# Designing a minibinder against a DUF3276 family protein

A phenylalanine on one of the target's strands offered its flat, nonpolar ring to the binder, amid methionine, aspartate and lysine side chains. The target was a DUF3276 family protein from the Bacteroidota/Chlorobiota group, or possibly one domain of it.

Target sequence: MDALFSKMVKSGKTTYFLDVKEAKNNTKYLNITASSPSREDPKKFAKRSVALFSNAADEFVEALHEAVEHMKA

Starting binder: SKEEEEFIKEASILARKYMELLNKNGGAVPFVREFIKEVKEKAKNFDSPEVKEEVKEQVDMLRETIKDLESQ

Backbone model:
């Protein structure tokens, strides 16, 4: 696992992994993985991931802040 | 400082790897406990509230996961 930067956020039994990785063309990207116990087998974990590339990063962060504000309302 | 930032970065990468290992293998608990002891001791060398707080946050997540595994 060759992450340039990693951070986690744990919410209950779900862990969100934020990994900055480098693609083969040397472009950096953020991989966000949600990992939680599988409903079929609690000893196993279900994972879902999305990639966020640098060209969308500022806009994504702005949208995320707005969404989080609506959670607080 | 640059040294504090590099330590936090490296510790975060390791903590992330250990969390994934815990999620795969309960036999990893003794190794993760040793990592927790070591990283907390090294964090004291910086005498830095920022380093101490970042390390505590990651250690708490690992400890919570160990507690969940041991209660199954």
């Amino acid at each position: 696992m060759d992450a340039l930067f990693s951070k986690m956020v744990k919410s209950g039994k779900t862990t969100y992994f934020l990994d900055v990785k480098e693609a083969k063309n040397n472009t950096k990207y953020l991989n966000i993985t949600a990992s939680s116990p599988s409903r079929e087998d609690p000893k196993k974990f279900a994972k879902r991931s999305v990639a966020l590339f640098s060209n969308a990063a500022d806009e994504f962060v702005e949208a995320l802040h707005e969404a989080v504000e609506h959670m607080k309302a | 400082s640059k040294e504090e930032e590099e330590f936090i970065k490296e510790a975060s990468i390791l903590a992330r790897k250990y969390m994934e290992l815990l999620n795969k293998n309960g036999g990893a608990v003794p190794f993760v406990r040793e990592f927790i002891k070591e990283v907390k001791e090294k964090a004291k060398n910086f005498d830095s509230p920022e380093v101490k707080e970042e390390v505590k946050e990651q250690v708490d997540m690992l400890r919570e996961t160990i507690k969940d595994l041991e209660s199954q």

The 72-residue binder met that ring, target Phe17, with Arg16 and Met19 of helix 1, while helix 3 lay along the target strand from Lys7 to Lys10. Each step mutated the best design so far, called the reference. All structures and outcomes came from computational prediction and assessment of the interface, not from measurement.

## Step 1: p.Ala15Ser and p.Glu64Asp

Ala15 in helix 1 grazed target Met8, and Glu64 in helix 3 rested against target Lys10. The variant and the reference were predicted to bind about equally, so neither mutation was kept. Ser15 and Asp64 made the same contacts, suggesting tolerance for an added hydroxyl and a shorter acid.

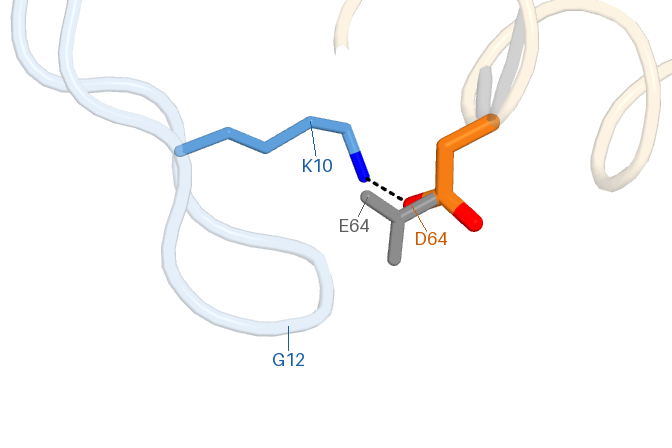
The p.Glu64Asp site with target Lys10 and Gly12, showing the old side chain in gray, the new in orange and target residues in blue. Here and below, any dashes link polar atoms that lie close in one sampled model; the text counts only contacts that most of the models share.

## Step 2: p.Ile13Val and p.Met19Phe

In helix 1, Ile13 touched target Phe5, and Met19 lay against target Met8 and Phe17. The pair, when placed in the reference, shifted predicted binding unfavorably and was dropped. No reliable pose emerged. Valine may have reached too little of Phe5, or the rigid ring may have fitted poorly where flexible methionine had been.

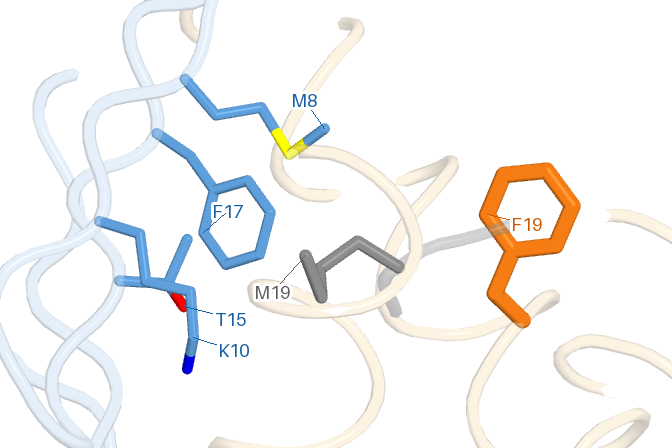
Overlay of p.Met19Phe on the reference pose, with target Met8, Lys10, Thr15 and Phe17.

## Step 3: p.Glu64Leu

Leucine replaced the binder glutamate that leaned on target Lys10. The binder ended up binding worse in the model, and Glu64 stayed. The variant could not be placed with confidence. Since aspartate had been tolerated, a negative charge near the lysine probably mattered.

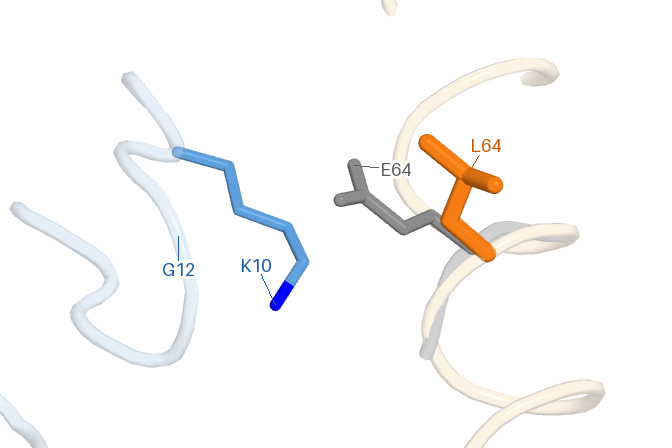
Overlay of p.Glu64Leu on the reference pose, with target Lys10 and Gly12.

## Step 4: p.Arg16Tyr

Arg16 in helix 1 lay across target Ser6, Phe17 and Asp19, forming a salt bridge with the aspartate. With tyrosine there, predicted affinity decreased relative to the reference. The pose was uncertain, but a neutral ring could not have replaced the charge pair, a likely cost.

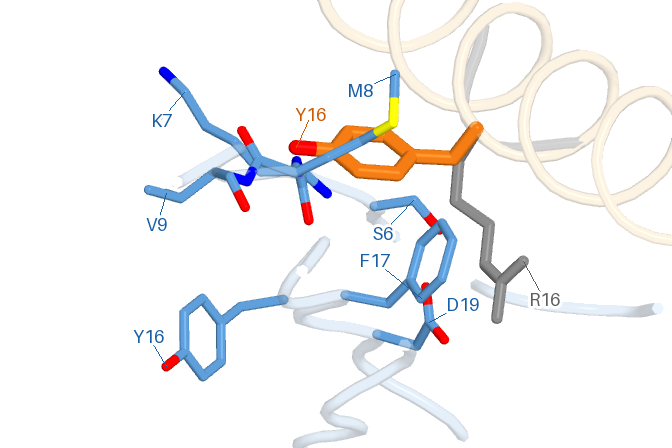
Overlay of p.Arg16Tyr on the reference pose, with target Ser6, Met8, Phe17 and Asp19.

## Step 5: p.Arg16Leu

The same binder arginine, partner of target Asp19, became leucine. Against the reference, this variant was predicted to bind more weakly. It yielded no dependable contacts; a short hydrocarbon side chain would presumably have left the aspartate without a partner.

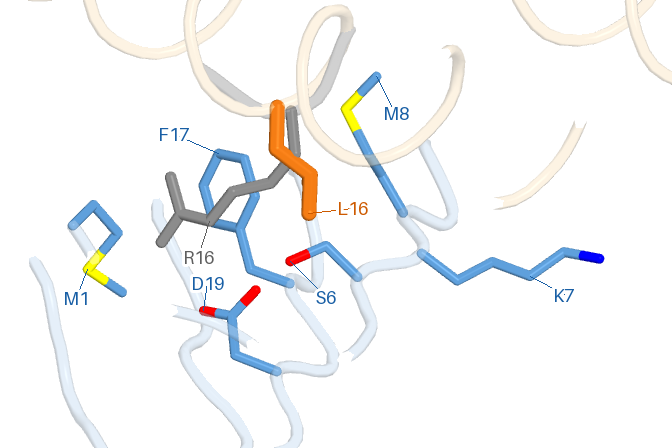
Overlay of p.Arg16Leu on the reference pose, with target Ser6, Met8, Phe17 and Asp19.

## Step 6: p.Arg16Glu

This mutation reversed the binder charge facing target Asp19. Placed in the reference, it shifted computed binding unfavorably, and Arg16 again stayed. No clear arrangement was found, though repulsion between two carboxylates was a plausible cause.

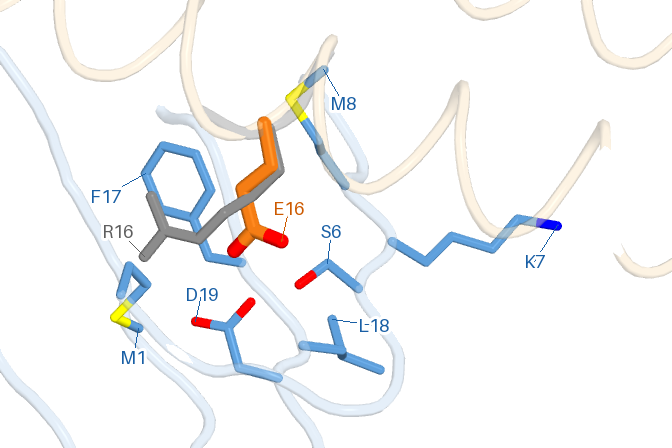
Overlay of p.Arg16Glu on the reference pose, with target Ser6, Met8, Phe17 and Asp19.

## Step 7: p.Asn23Glu

Asn23 in helix 1 touched target Phe45. With glutamate there, the binder ended up binding far better in the prediction, and the variant became the reference.

Glu23 lay against target Phe17 and Phe45, hydrogen-bonded to Ser35 and formed a salt bridge with Lys47, while binder Glu20 lost its own bridge to that lysine. The extra methylene probably let the side chain run past both rings and deliver a negative charge to two polar partners.

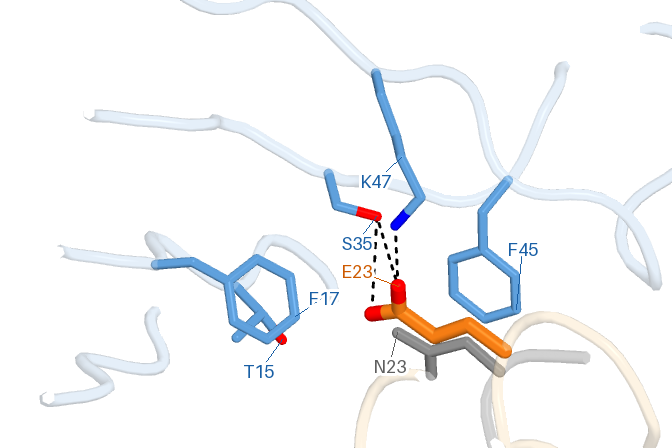
The p.Asn23Glu site with target Phe17, Ser35, Phe45 and Lys47.

## Step 8: p.Asp68Glu

Asp68 in helix 3 only brushed target Lys10 and Lys13. The variant's predicted affinity roughly matched that of the reference, which was retained. Glu68 formed a salt bridge with Lys10 and leaned on Lys13. These contacts brought no clear gain, perhaps because water competes well for exposed charges.

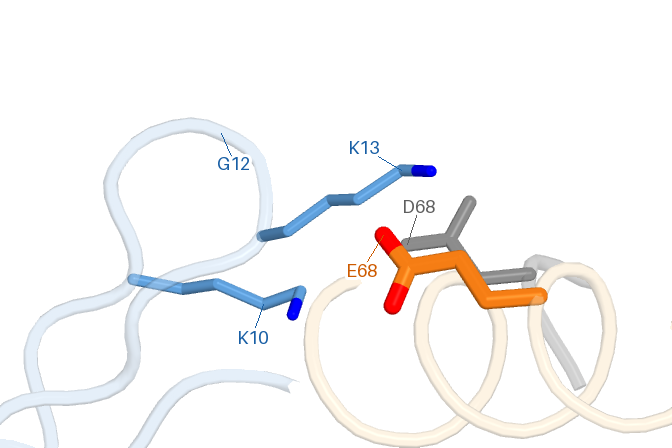
The p.Asp68Glu site with target Lys10, Gly12 and Lys13.

## Step 9: p.Lys17Phe

Lys17 in helix 1 had no consistent contact with the target. The phenylalanine variant was predicted to bind far more weakly than the reference. It had no trustworthy pose, and the reference's contacts did not explain the loss.

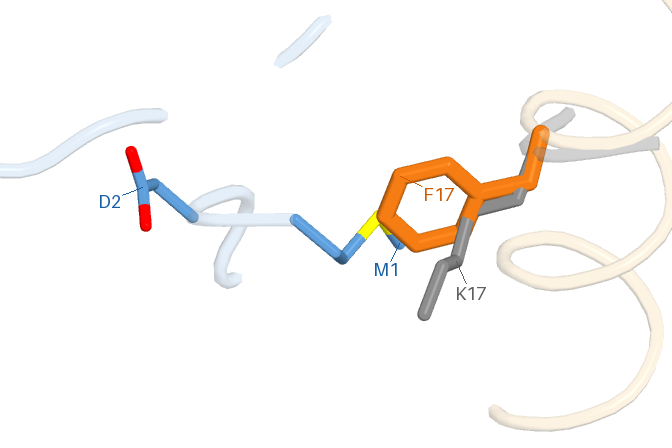
Overlay of p.Lys17Phe on the reference pose, with target Met1 and Asp2.

## Step 10: p.Met19Phe and p.Glu64Asp

Binder Met19 touched target Met8 and Phe17, and binder Glu64 touched target Lys10. Together, the mutations shifted predicted binding very unfavorably and were discarded. The new contacts could not be assigned reliably. Suspicion fell on the bulky Phe19, since Asp64 had been tolerated in step 1, but neither was tested alone.

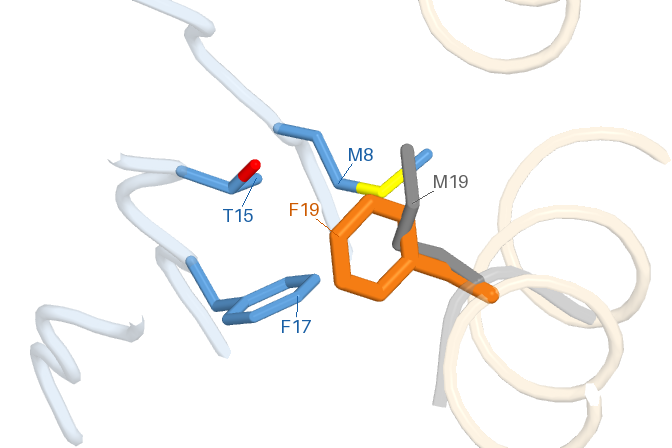
The p.Met19Phe site with target Met8, Thr15 and Phe17.

## Step 11: p.Arg16Met and p.Leu69Ile

Binder Arg16 now touched target Met8 as well as Ser6, Phe17 and Asp19, and Leu69 in helix 3 met target Phe45. With both replaced, the binder ended up binding far worse in the model. Its placement was unresolved. Losing the salt bridge fitted the earlier arginine results, although isoleucine's branching could also have contributed.

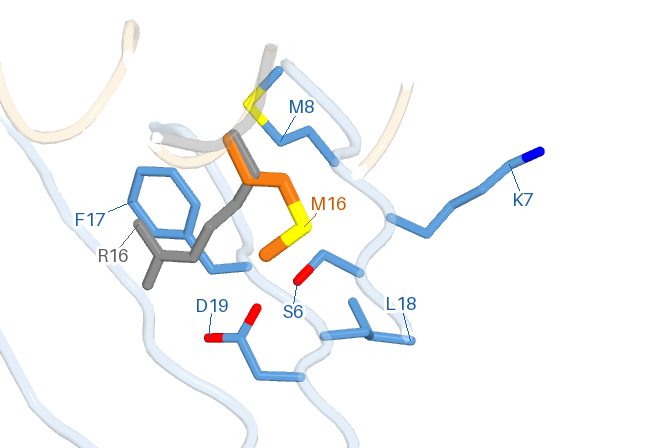
Overlay of p.Arg16Met on the reference pose, with target Ser6, Met8, Phe17 and Asp19.

## Step 12: p.Arg16Lys

Lysine replaced the binder arginine that bridged to target Asp19. Predicted affinity decreased relative to the reference, so arginine remained.

Lys16 kept the salt bridge and touched target Ser6, Met8 and Phe17, but no longer packed against Asp19. Binder Glu20 gained contact with Phe17, while binder Ile13 lost target Phe5. Positive charge apparently preserved the pose, but arginine's longer reach and flat guanidinium group seemed to fit better.

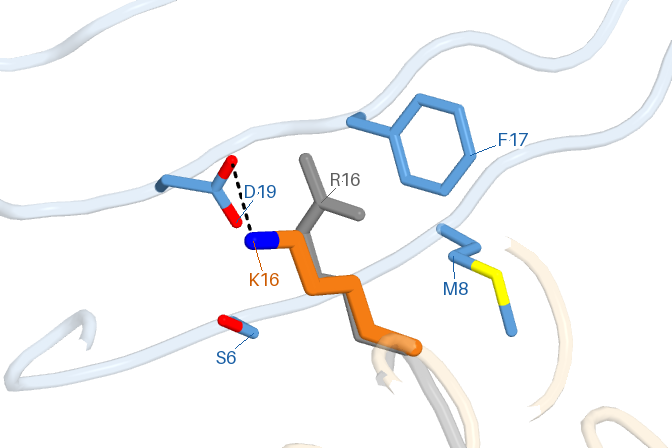
The p.Arg16Lys site with target Ser6, Met8, Phe17 and Asp19.

## Step 13: p.Met19Arg

Binder Met19, nestled against target Met8 and Phe17, became arginine. Against the reference, the variant was predicted to bind much more weakly. No convincing complex emerged. Burying a charge between two nonpolar side chains was the likely penalty.

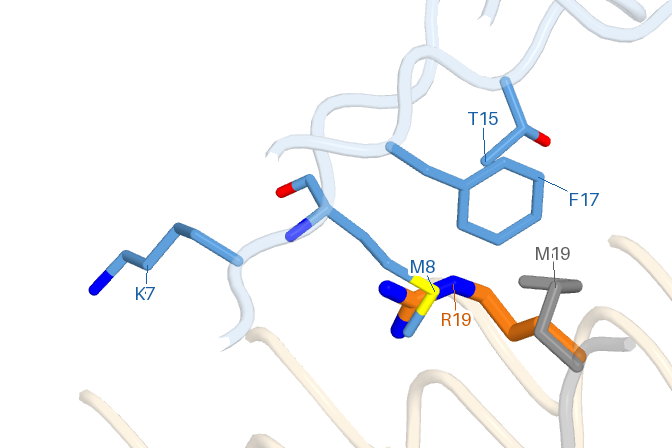
Overlay of p.Met19Arg on the reference pose, with target Lys7, Met8, Thr15 and Phe17.

## Step 14: p.Glu54His

Glu54 in helix 3 formed a salt bridge with target Lys7. Histidine, when placed in the reference, left computed binding about where it was and was not adopted. His54 only skimmed Lys7, suggesting that this bridge contributed little.

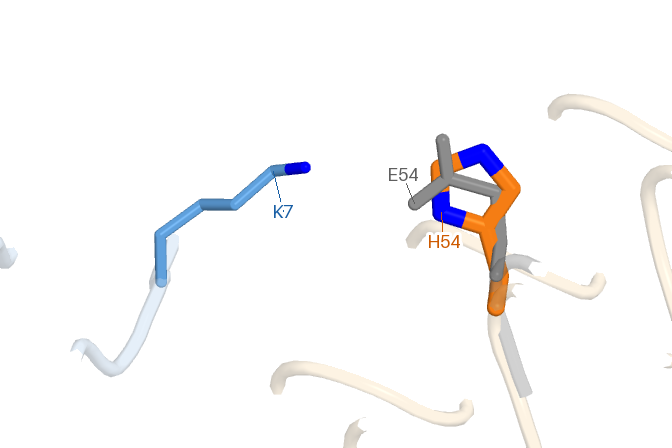
The p.Glu54His site with target Lys7.

## Step 15: p.Lys9Leu and p.Lys40Gln

Lys9 in helix 1 grazed target Leu4, while Lys40 in helix 2 made no lasting target contact. The binder ended up binding better in the prediction, and both mutations entered the reference.

Leu9 settled against target Phe5, whereas Gln40 still had no regular partner on the target. Covering the ring with a nonpolar side chain was the likelier explanation, but no variant separated the two mutations.

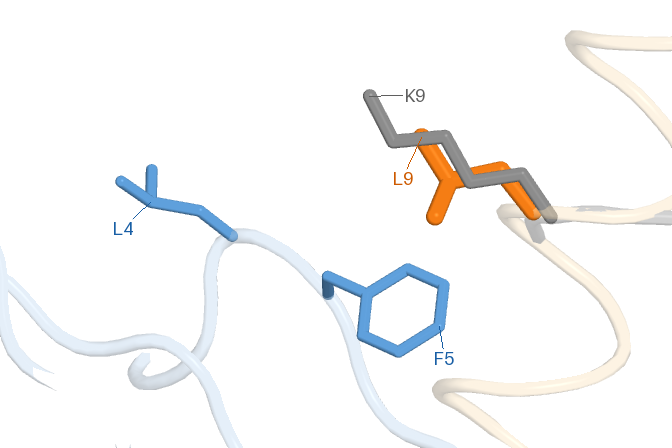
The p.Lys9Leu site with target Leu4 and Phe5.

## Step 16: p.Arg16Gln and p.Glu64Ser

Binder Arg16 spanned target Ser6, Met8, Phe17 and Asp19, and binder Glu64 lay beside target Lys10. Predicted affinity decreased sharply relative to the reference. The model gave no secure pose. Each mutation removed a charge complementary to the target, so either or both could have been responsible.

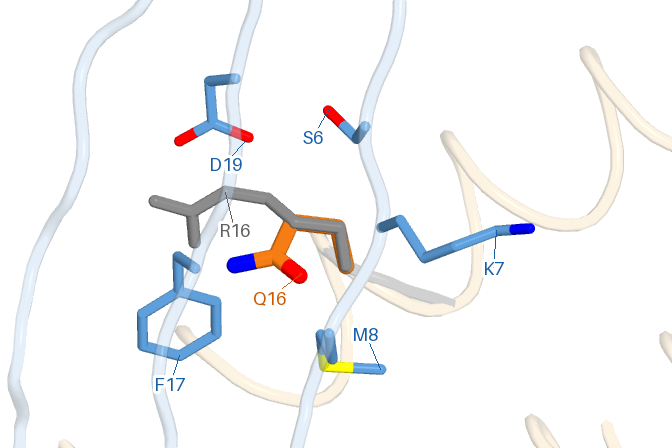
Overlay of p.Arg16Gln on the reference pose, with target Ser6, Met8, Phe17 and Asp19.

## Step 17: p.Ser12Glu and p.Glu23Asn

In helix 1, Ser12 lightly touched target Ser6, and Glu23 engaged target Phe17, Ser35, Phe45 and Lys47. The variant was predicted to bind far more weakly than the reference. Its contacts were uncertain. Undoing step 7 offered a ready explanation, though the larger, charged Glu12 may have added to the loss.

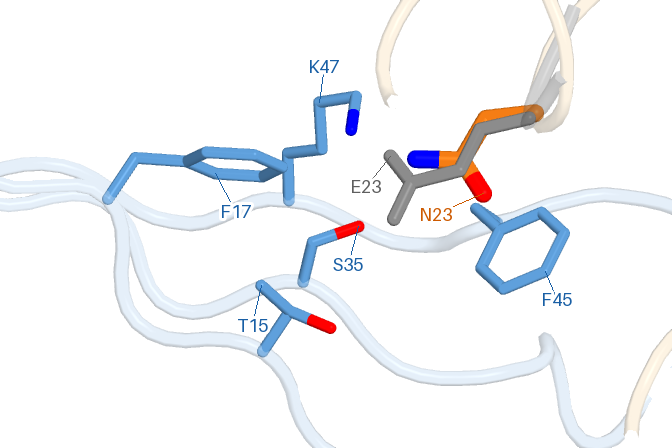
Overlay of p.Glu23Asn on the reference pose, with target Phe17, Ser35, Phe45 and Lys47.

## Step 18: p.Glu23Val and p.Gln72Asn

Binder Glu23 reached past two rings to target Ser35 and Lys47, and the binder's terminal Gln72 brushed target Pro42. The pair shifted modelled binding very unfavorably and was set aside. No reliable pose was obtained. Valine could supply neither the hydrogen bond nor the salt bridge, a probable cause, although its effect was not isolated.

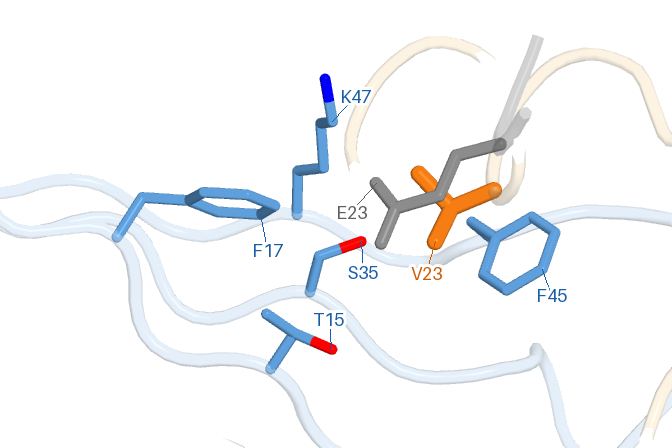
The p.Glu23Val site with target Phe17, Ser35, Phe45 and Lys47.

## Step 19: p.Met61Ile

Met61 in helix 3 lay along target Met8, Val9 and Lys10. With isoleucine, the binder ended up binding better in the model, and the mutation was kept.

Ile61 touched the same three residues. Elsewhere, binder Met19 gained contact with target Thr15, and binder Gln58 with target Met8. The shorter, branched side chain may have let the helices settle more snugly against the strands.

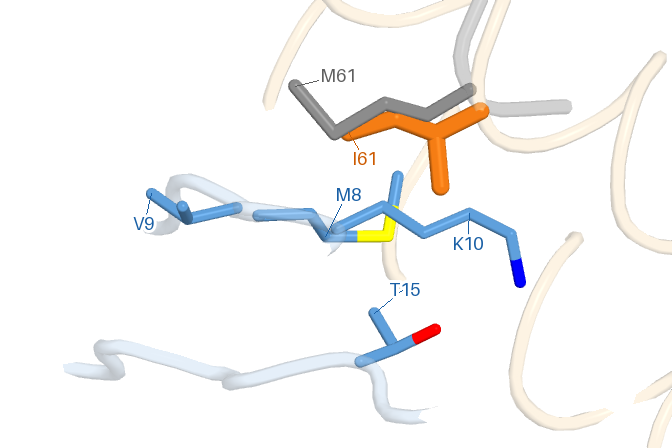
The p.Met61Ile site with target Met8, Val9, Lys10 and Thr15.

## The final design

The best design carried p.Lys9Leu, p.Asn23Glu, p.Lys40Gln and p.Met61Ile. It had a confidently modelled interface and was predicted to bind far better than the starting binder.

Final sequence: SKEEEEFILEASILARKYMELLEKNGGAVPFVREFIKEVQEKAKNFDSPEVKEEVKEQVDILRETIKDLESQ

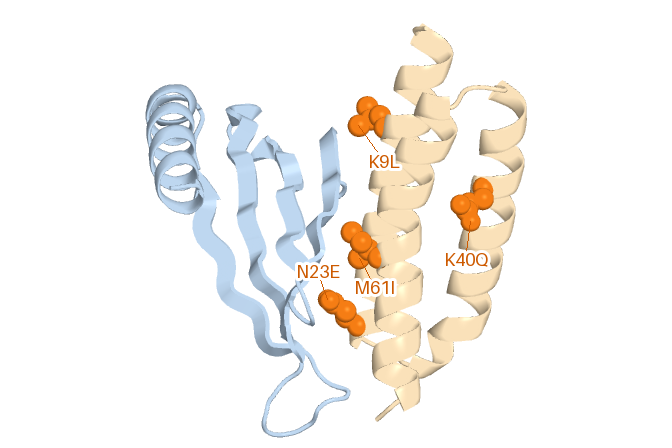
The final complex, with the target in pale blue, the binder in pale orange and side chains that differ from the start as orange spheres.

## What this target wanted from a binder

The predictions favored two long, oppositely charged side chains on helix 1, both touching target Phe17. Binder Arg16 paired with target Asp19, and binder Glu23 reached target Ser35 and Lys47. Around them, the favored side chains were nonpolar: flexible Met19 against target Met8 and Phe17, Leu9 and Ile13 over target Phe5, and compact Ile61 along target Met8 to Lys10.

An acid at binder position 64 appeared to suit target Lys10, whereas losing a salt bridge at position 54 or gaining one at 68 changed little. Binder Lys17 was also worth keeping; its salt bridge to target Asp2 in the final model offered a possible reason.

The predictions argued against replacing Arg16, even with lysine, and against arginine at binder position 19, phenylalanine at 17 or leucine at 64. On the weaker evidence of paired mutations, they also disfavored phenylalanine at 19 and valine at 23.